Edits to a nanobody against a Thermosulfurimonas nucleoside phosphorylase domain-containing protein

The target is a nucleoside phosphorylase domain-containing protein from Thermosulfurimonas, possibly one domain of it: MLLENLVAAGVREVWVWGWCGSLREELSPGTILVPEKALSAEGTSAYYLPGTRALFPEPELVALWKKLLSRVPVRSFSGTVVSTDAPYREDESFRRRFRKQALAVDMECSALFAAAQKLGIKLAAALLVTDRLSPEGHETLPPSVRRKIFETLLPAFRRIMQEGPGPETARAPKTT

The starting nanobody, numbered sequentially along the chain as the target is: EVQLVESGGGLVQAGGSLRLSCVASGIILSDRFMAWYRQPPGNERDWVATIIDKVTNYADSVKGRFTVSRDNAKNTLYLQMNSLEPEDTATYYCWDLDRKIWGQGTLVTVSS

Predicted starting complex, target first:
């Protein structure tokens, strides 16, 4: 598993960037969700995770994700995600079952949170909302927009972590 | 040289509307991560709205009242501000996050 290789290399904190589908009308594509809890919801989970349905990220890293996101020009939310192996089976019955319990659906968070807990790694995630089903149809972000958001935000996150808050370009010289 | 120039600010009564413009030169806006910020008198700059391609996001304080849009033919970013309140008084800036460039700002004053 990838996390086991990171532990062997001495990594003790992992910041995850991923994608999710919205289960809530207010959670529009292009916003970012910071999971505080992941529900394990898949057809085979009863065989492998009996009695364990909720997995949790490291609370300190969740708080840091929220602080980081408050300093960039994106709308963000925090809350519960439901993780499934098969997003193609996110039909109306799945959505009805989980939309009161979770803001969004992904494929990775419950497994990542469980593995991080087992390995003693501090781990938290931020998920870009890439799709939402509404009465008007299915909204999706094109892959090029998903990449643009990531490529734009990553350098900003690094700067904020190194320098603290403040409008960087108010003091910087003009670019060519 | 890359420049962003805001315009359209002014004095307006509460409940009124204004449309701000941000004209870009030296860059093409159509594919850029653009935002509007505002700086109320004596305060720090606050995020207002963002546009990436066709995707828009708004701060809670302006959602439903403000609309960001882009005219690719004129290389111009717009902020339509409706139902203005005195708390919207600020200097408004457009921002190109990719190049970290601010415009010069345009002052909006909302009288009660």
């Amino acid at each position: 598993m990838l996390l086991e290789n990171l532990v062997a290399a001495g990594v003790r904190e992992v910041w995850v960037w991923g994608w999710c589908g919205s289960l809530r009308e207010e959670l529009s594509p292009g916003t970012i969700l910071v999971p505080e809890k992941a529900l394990s919801a898949e057809g085979t989970s009863a065989y492998y995770l009996p009695g364990t349905r909720a997995l949790f990220p490291e609370p300190e890293l969740v708080a840091l994700w929220k602080k980081l996101l408050s300093r960039v020009p994106v709308r963000s939310f925090s809350g519960t995600v439901v993780s499934t192996d098969a997003p193609y089976r996110e039909d109306e019955s799945f959505r009805r079952r989980f939309r009161k319990q979770a803001l969004a659906v992904d494929m990775e968070c419950s497994a990542l949170f469980a593995a991080a807990q087992k390995l003693g790694i501090k781990l938290a995630a931020a998920l870009l909302v890439t799709d939402r089903l509404s009465p008007e149809g299915h909204e999706t972000l094109p892959p090029s927009v998903r990449r643009k958001i990531f490529e734009t935000l990553l350098p900003a996150f690094r700067r904020i972590m190194q320098e603290g808050p403040g409008p960087e370009t108010a003091r910087a010289p003009k670019t060519t | 040289e890359v420049q962003l120039v805001e315009s359209g600010g002014g004095l307006v009564q509460a409940g009124g509307s204004l449309r701000l413009s941000c004209v870009a030169s030296g860059i093409i806006l159509s594919d850029r991560f653009m935002a509007w910020y505002r700086q109320p008198p004596g305060n720090e700059r606050d995020w207002v709205a963002t546009i990436i391609d066709k995707v828009t996001n708004y701060a809670d304080s302006v959602k439903g009242r403000f609309t960001v849009s882009r005219d690719n033919a004129k290389n111009t970013l717009y902020l339509q501000m409706n139902s203005l309140e005195p708390e919207d008084t600020a200097t408004y800036y457009c921002w190109d996050l990719d190049r970290k460039i601010w415009g010069q700002g345009t002052l909006v004053t909302v009288s009660s």

All structures and outcomes here are computed, and none rests on a binding measurement.

F33Q, in the binder's CDR1, ranks lower than the starting design. F33 lies against target P73, T152 and L153, whereas the glutamine design cannot be placed reliably. A flexible amide probably substitutes poorly for a ring on this largely nonpolar patch.

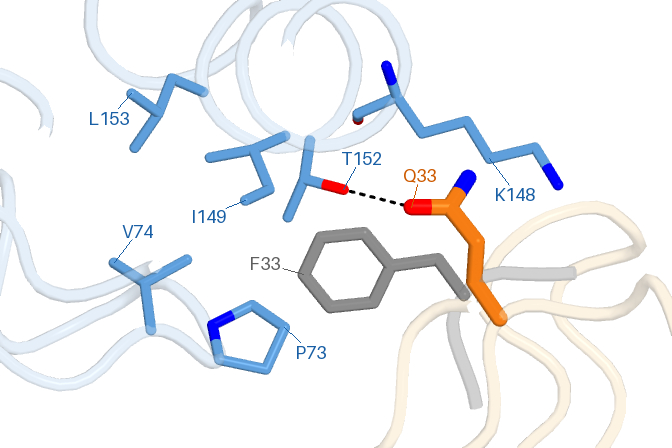
F33Q near target P73, T152 and L153, with the old side chain gray, the new one orange and target residues blue. Only one of the repeated predictions is pictured each time, with dashes for its possible hydrogen bonds; only those that persist from model to model count as bonds in the text.

F33H also scores below the starting design. Histidine retains a ring but is smaller and more polar, and no dependable binding mode replaces the packing on target P73, T152 and L153. Aromatic character alone seems insufficient.

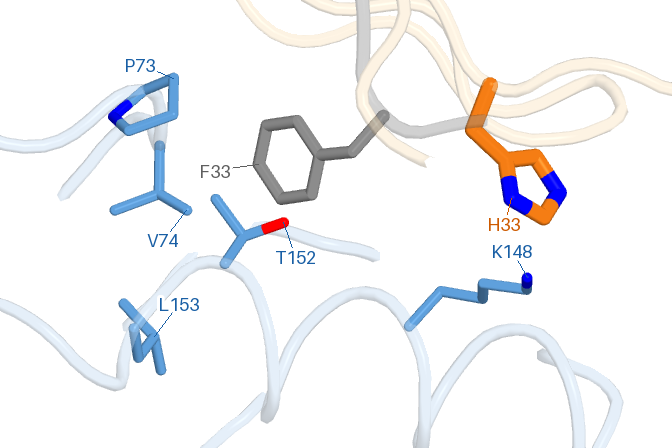
F33H beside target P73, T152 and L153.

Y58W, in CDR2, ranks higher and is carried forward. Y58 only grazes target R75, while W58 forms a backbone hydrogen bond to it. Since the bond uses the binder's main chain, the larger ring may help indirectly by adjusting how this segment sits.

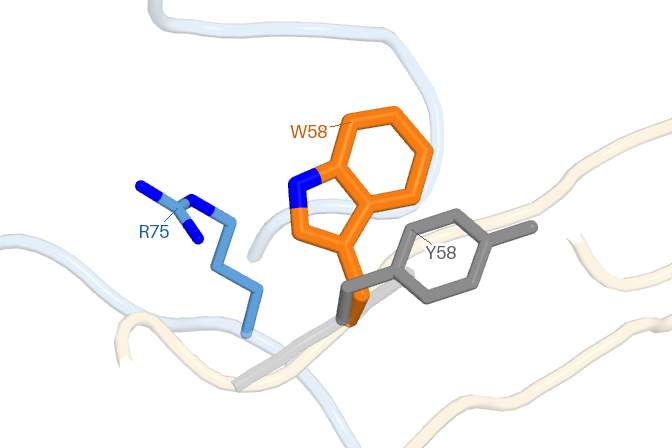
Y58W with target R75.

With F33Q on the Y58W background, computed binding goes down sharply. F33 here contacts target P73 and T152, and glutamine again leaves the pose uncertain. The gain at binder position 58 apparently cannot offset losing this hydrophobic contact.

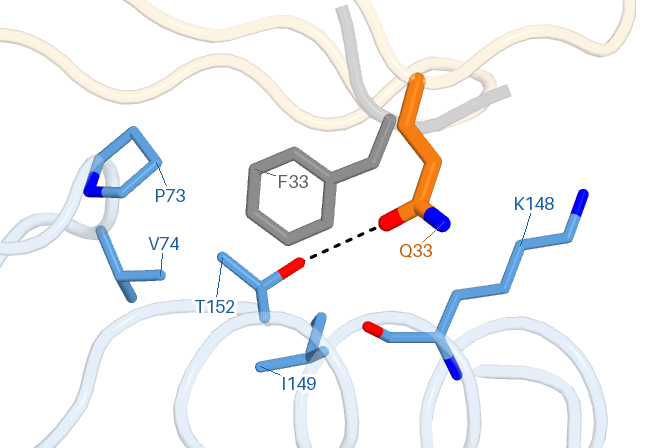
F33Q with target P73, I149 and T152.

F33Y ranks worse than the best design so far. Tyrosine adds only a hydroxyl to the ring that meets target P73 and T152, yet the complex is no longer confidently modelled. The hydroxyl may lack room or a hydrogen-bonding partner.

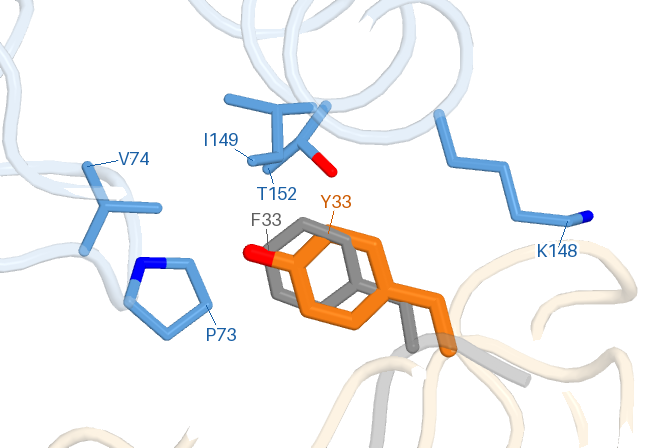
F33Y near target P73, I149 and T152.

T50N, in CDR2, is predicted to be severely damaging. T50 hydrogen-bonds to the backbone of target P73, and the asparagine design has no reliable placement. Although also polar, asparagine probably cannot reproduce the reach and geometry of the threonine hydroxyl.

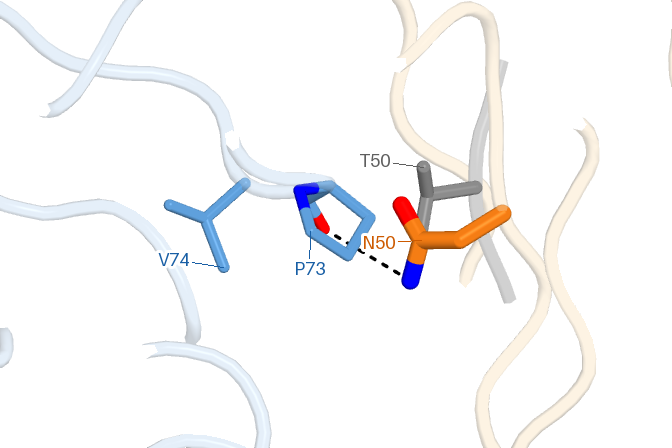
T50N beside target P73 and V74.

I52W+N57I+A59K, all in CDR2, scores far below the best design so far. Beforehand, I52 touches target I149, N57 bonds to the backbone of target G30 and rests on R75, and A59 has no stable partner. The variant's pose is uncertain. Crowding by tryptophan and loss of the amide are plausible causes, but the edits cannot be judged separately.

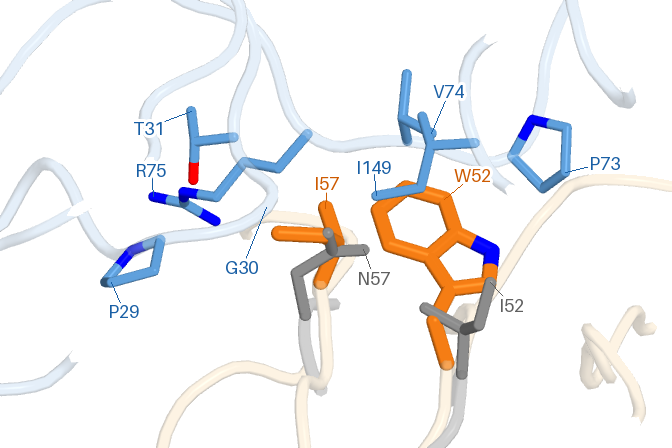
N57I and I52W laid onto the earlier design's pose, with target G30, R75 and I149.

D98F, in CDR3, ranks much lower. D98 forms a salt bridge with target K148 and a hydrogen bond to T152. Phenylalanine can supply neither, and no convincing complex emerges. Either the lost polar contacts or the added bulk could be responsible.

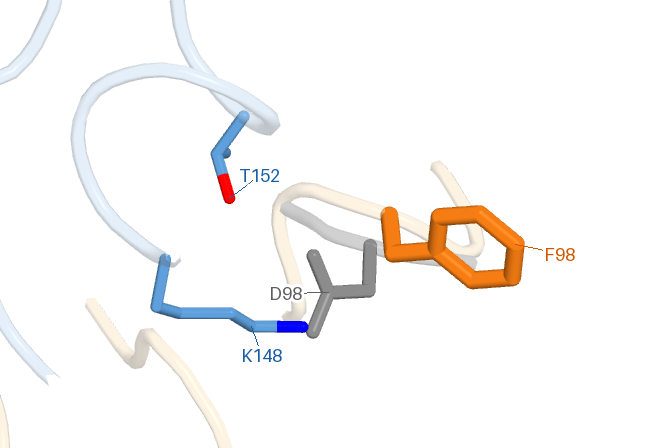
D98F laid onto the earlier design's pose, with target K148 and T152.

Computed binding goes up with N57Q, which is kept alongside Y58W. Q57 preserves the bond to the target G30 backbone and the packing on R75, and adds a bond to the R75 backbone. Its extra methylene probably lets it bridge the two segments. Elsewhere, binder W47 loses contact with target V74, and binder K63 no longer sits near the like charge of target R75.

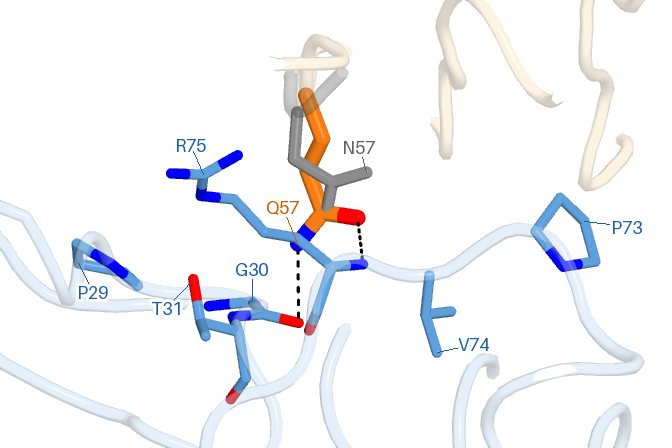
N57Q with target G30 and R75.

F33N+A59D+W95T, spanning all three CDRs, ranks far worse. F33 had packed against target V74, I149, T152 and L153, while A59 skimmed target R75 and W95 skimmed target P73 and E168. The variant cannot be positioned with confidence. Earlier results make F33N a suspect, though the other edits may contribute.

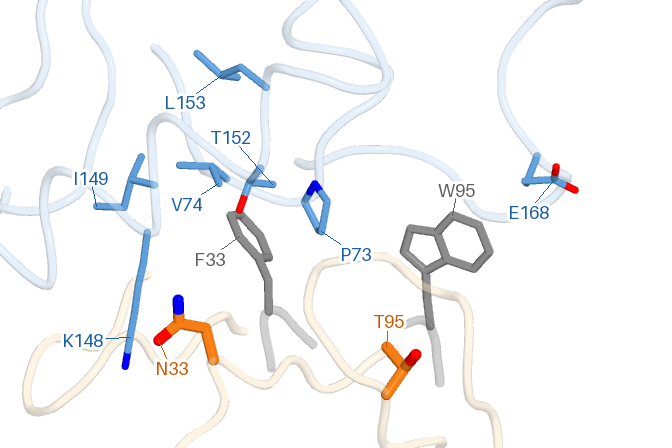
F33N and W95T among target P73, I149, T152, L153 and E168.

D98G is predicted to be tolerated, ranking about level with the best design so far, and is not kept. Glycine gives up the salt bridge to target K148 and only brushes T152, while binder I52 gains packing on target K148. The aspartate's contacts thus appear dispensable, suggesting that D98F suffers mainly from its bulky nonpolar ring.

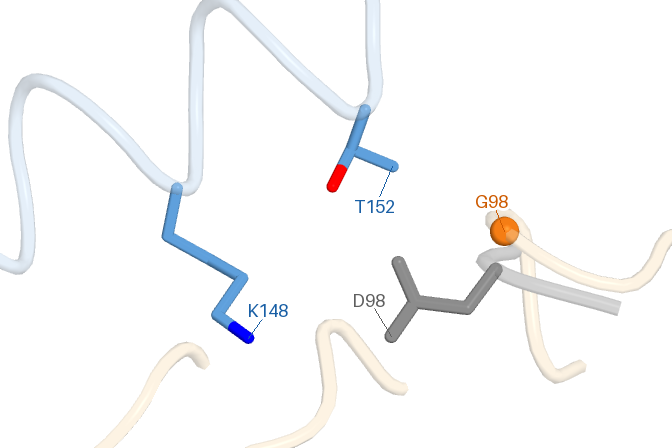
D98G beside target K148 and T152.

K100D, in CDR3, scores above the best design so far and is retained. K100 lies against target R159, bringing two positive charges together. D100 keeps the packing and forms a salt bridge, so the gain likely comes from turning repulsion into attraction.

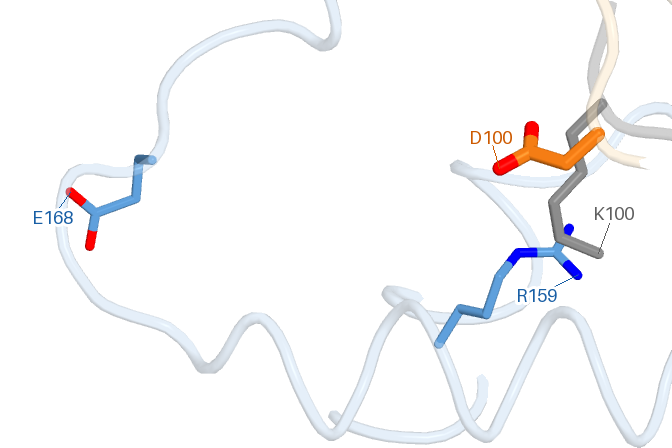
K100D with target R159 and E168.

W95E, in CDR3, sends computed binding steeply down. W95 rests on target P73, whereas the glutamate design finds no trustworthy pose. A charged carboxylate is presumably a poor replacement for an aromatic face against proline.

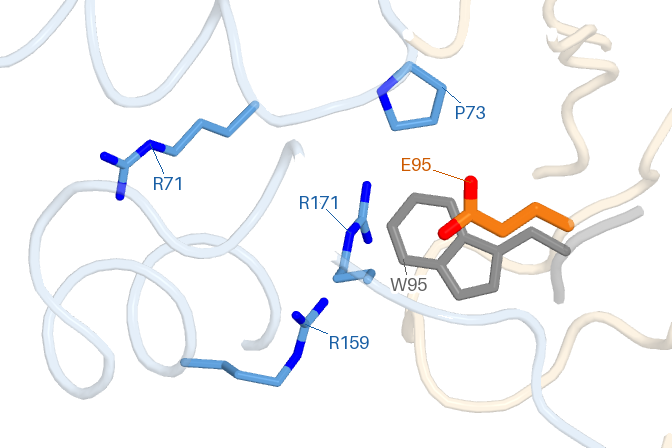
W95E near target R71, P73, R159 and R171.

T50Y ranks far lower. Tyrosine packs against target P73 but loses the hydrogen bond to its backbone. Binder Q57 trades its bonds to the target G30 and R75 backbones for one to the P29 backbone and packing on G30. Binder F33 loses target V74, and binder V55 gains target P142. The large ring seems to shift the interface, at a cost the new contacts do not repay.

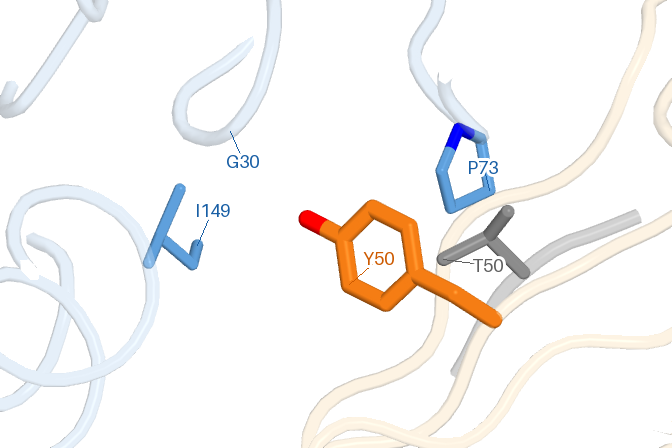
T50Y with target G30, P73 and I149.

R32N+I52V+D53E, in CDR1 and CDR2, ranks better and is carried forward. R32 has no steady partner, while N32 lightly touches target K148. V52 maintains the isoleucine's contacts with target V145, K148 and I149. E53 still meets target V145 and now also packs against and hydrogen-bonds to S144. Binder W102 gains target P173, and binder F33 loses target V74. Glutamate's longer reach may help, but no design isolates it.

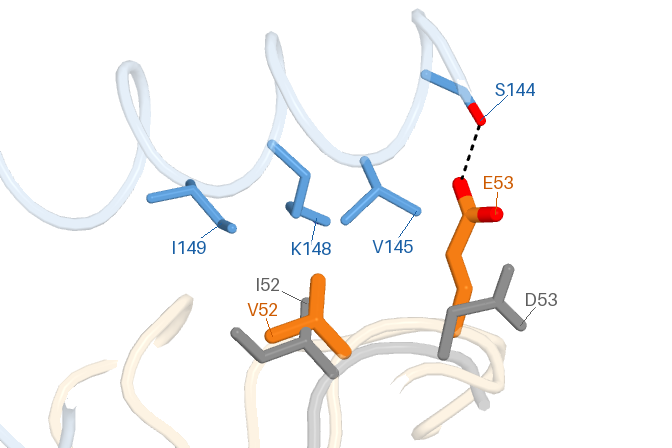
I52V and D53E beside target S144, V145, K148 and I149.

W95Y leaves computed binding about unchanged and is not adopted. Tryptophan's packing on target P73 gives way to glancing contacts with P73 and R159. Binder D98 loses its bond to target T152, and binder W102 its contact with target P173. Set against W95E, this suggests that another aromatic ring suffices.

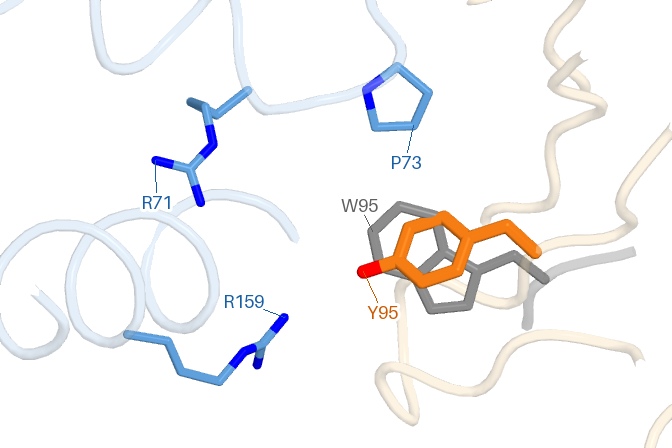
W95Y near target R71, P73 and R159.

The best design overall, R32N+I52V+D53E+N57Q+Y58W+K100D, ranks far higher than the start and has a confidently predicted interface: EVQLVESGGGLVQAGGSLRLSCVASGIILSDNFMAWYRQPPGNERDWVATIVEKVTQWADSVKGRFTVSRDNAKNTLYLQMNSLEPEDTATYYCWDLDRDIWGQGTLVTVSS

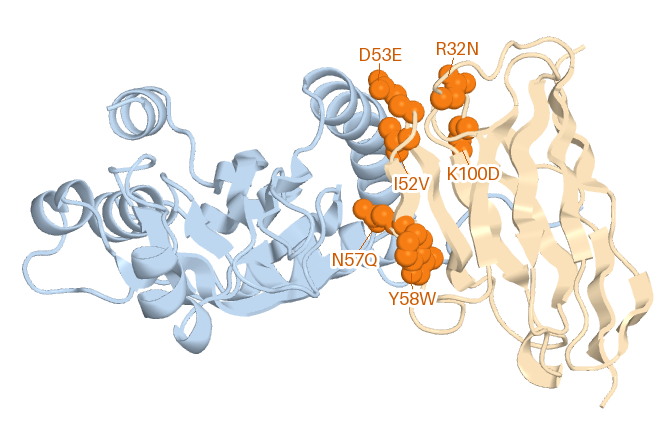
The final complex, with the target pale blue, the binder pale orange and side chains that differ from the start as orange spheres.

The predictions favor a binder that surrounds target P73 with nonpolar and aromatic side chains, here F33, A35, Y37, W47, W95 and L97. Binder position 33, which also reaches target I149, T152 and L153, prefers phenylalanine to every alternative tried. Position 50 favors threonine, bonded to the target P73 backbone, and position 95 accepts tryptophan or tyrosine.

Around this core, the predictions favor glutamine at binder position 57 to span the target G30 and R75 backbones, tryptophan at 58, and aspartate at 100 opposite target R159. Binder N32, V52 and E53 are supported only as a set. The substitutions to avoid are more polar residues at 33, larger ones at 50, glutamate at 95 and phenylalanine at 98, along with a positive charge facing target R159.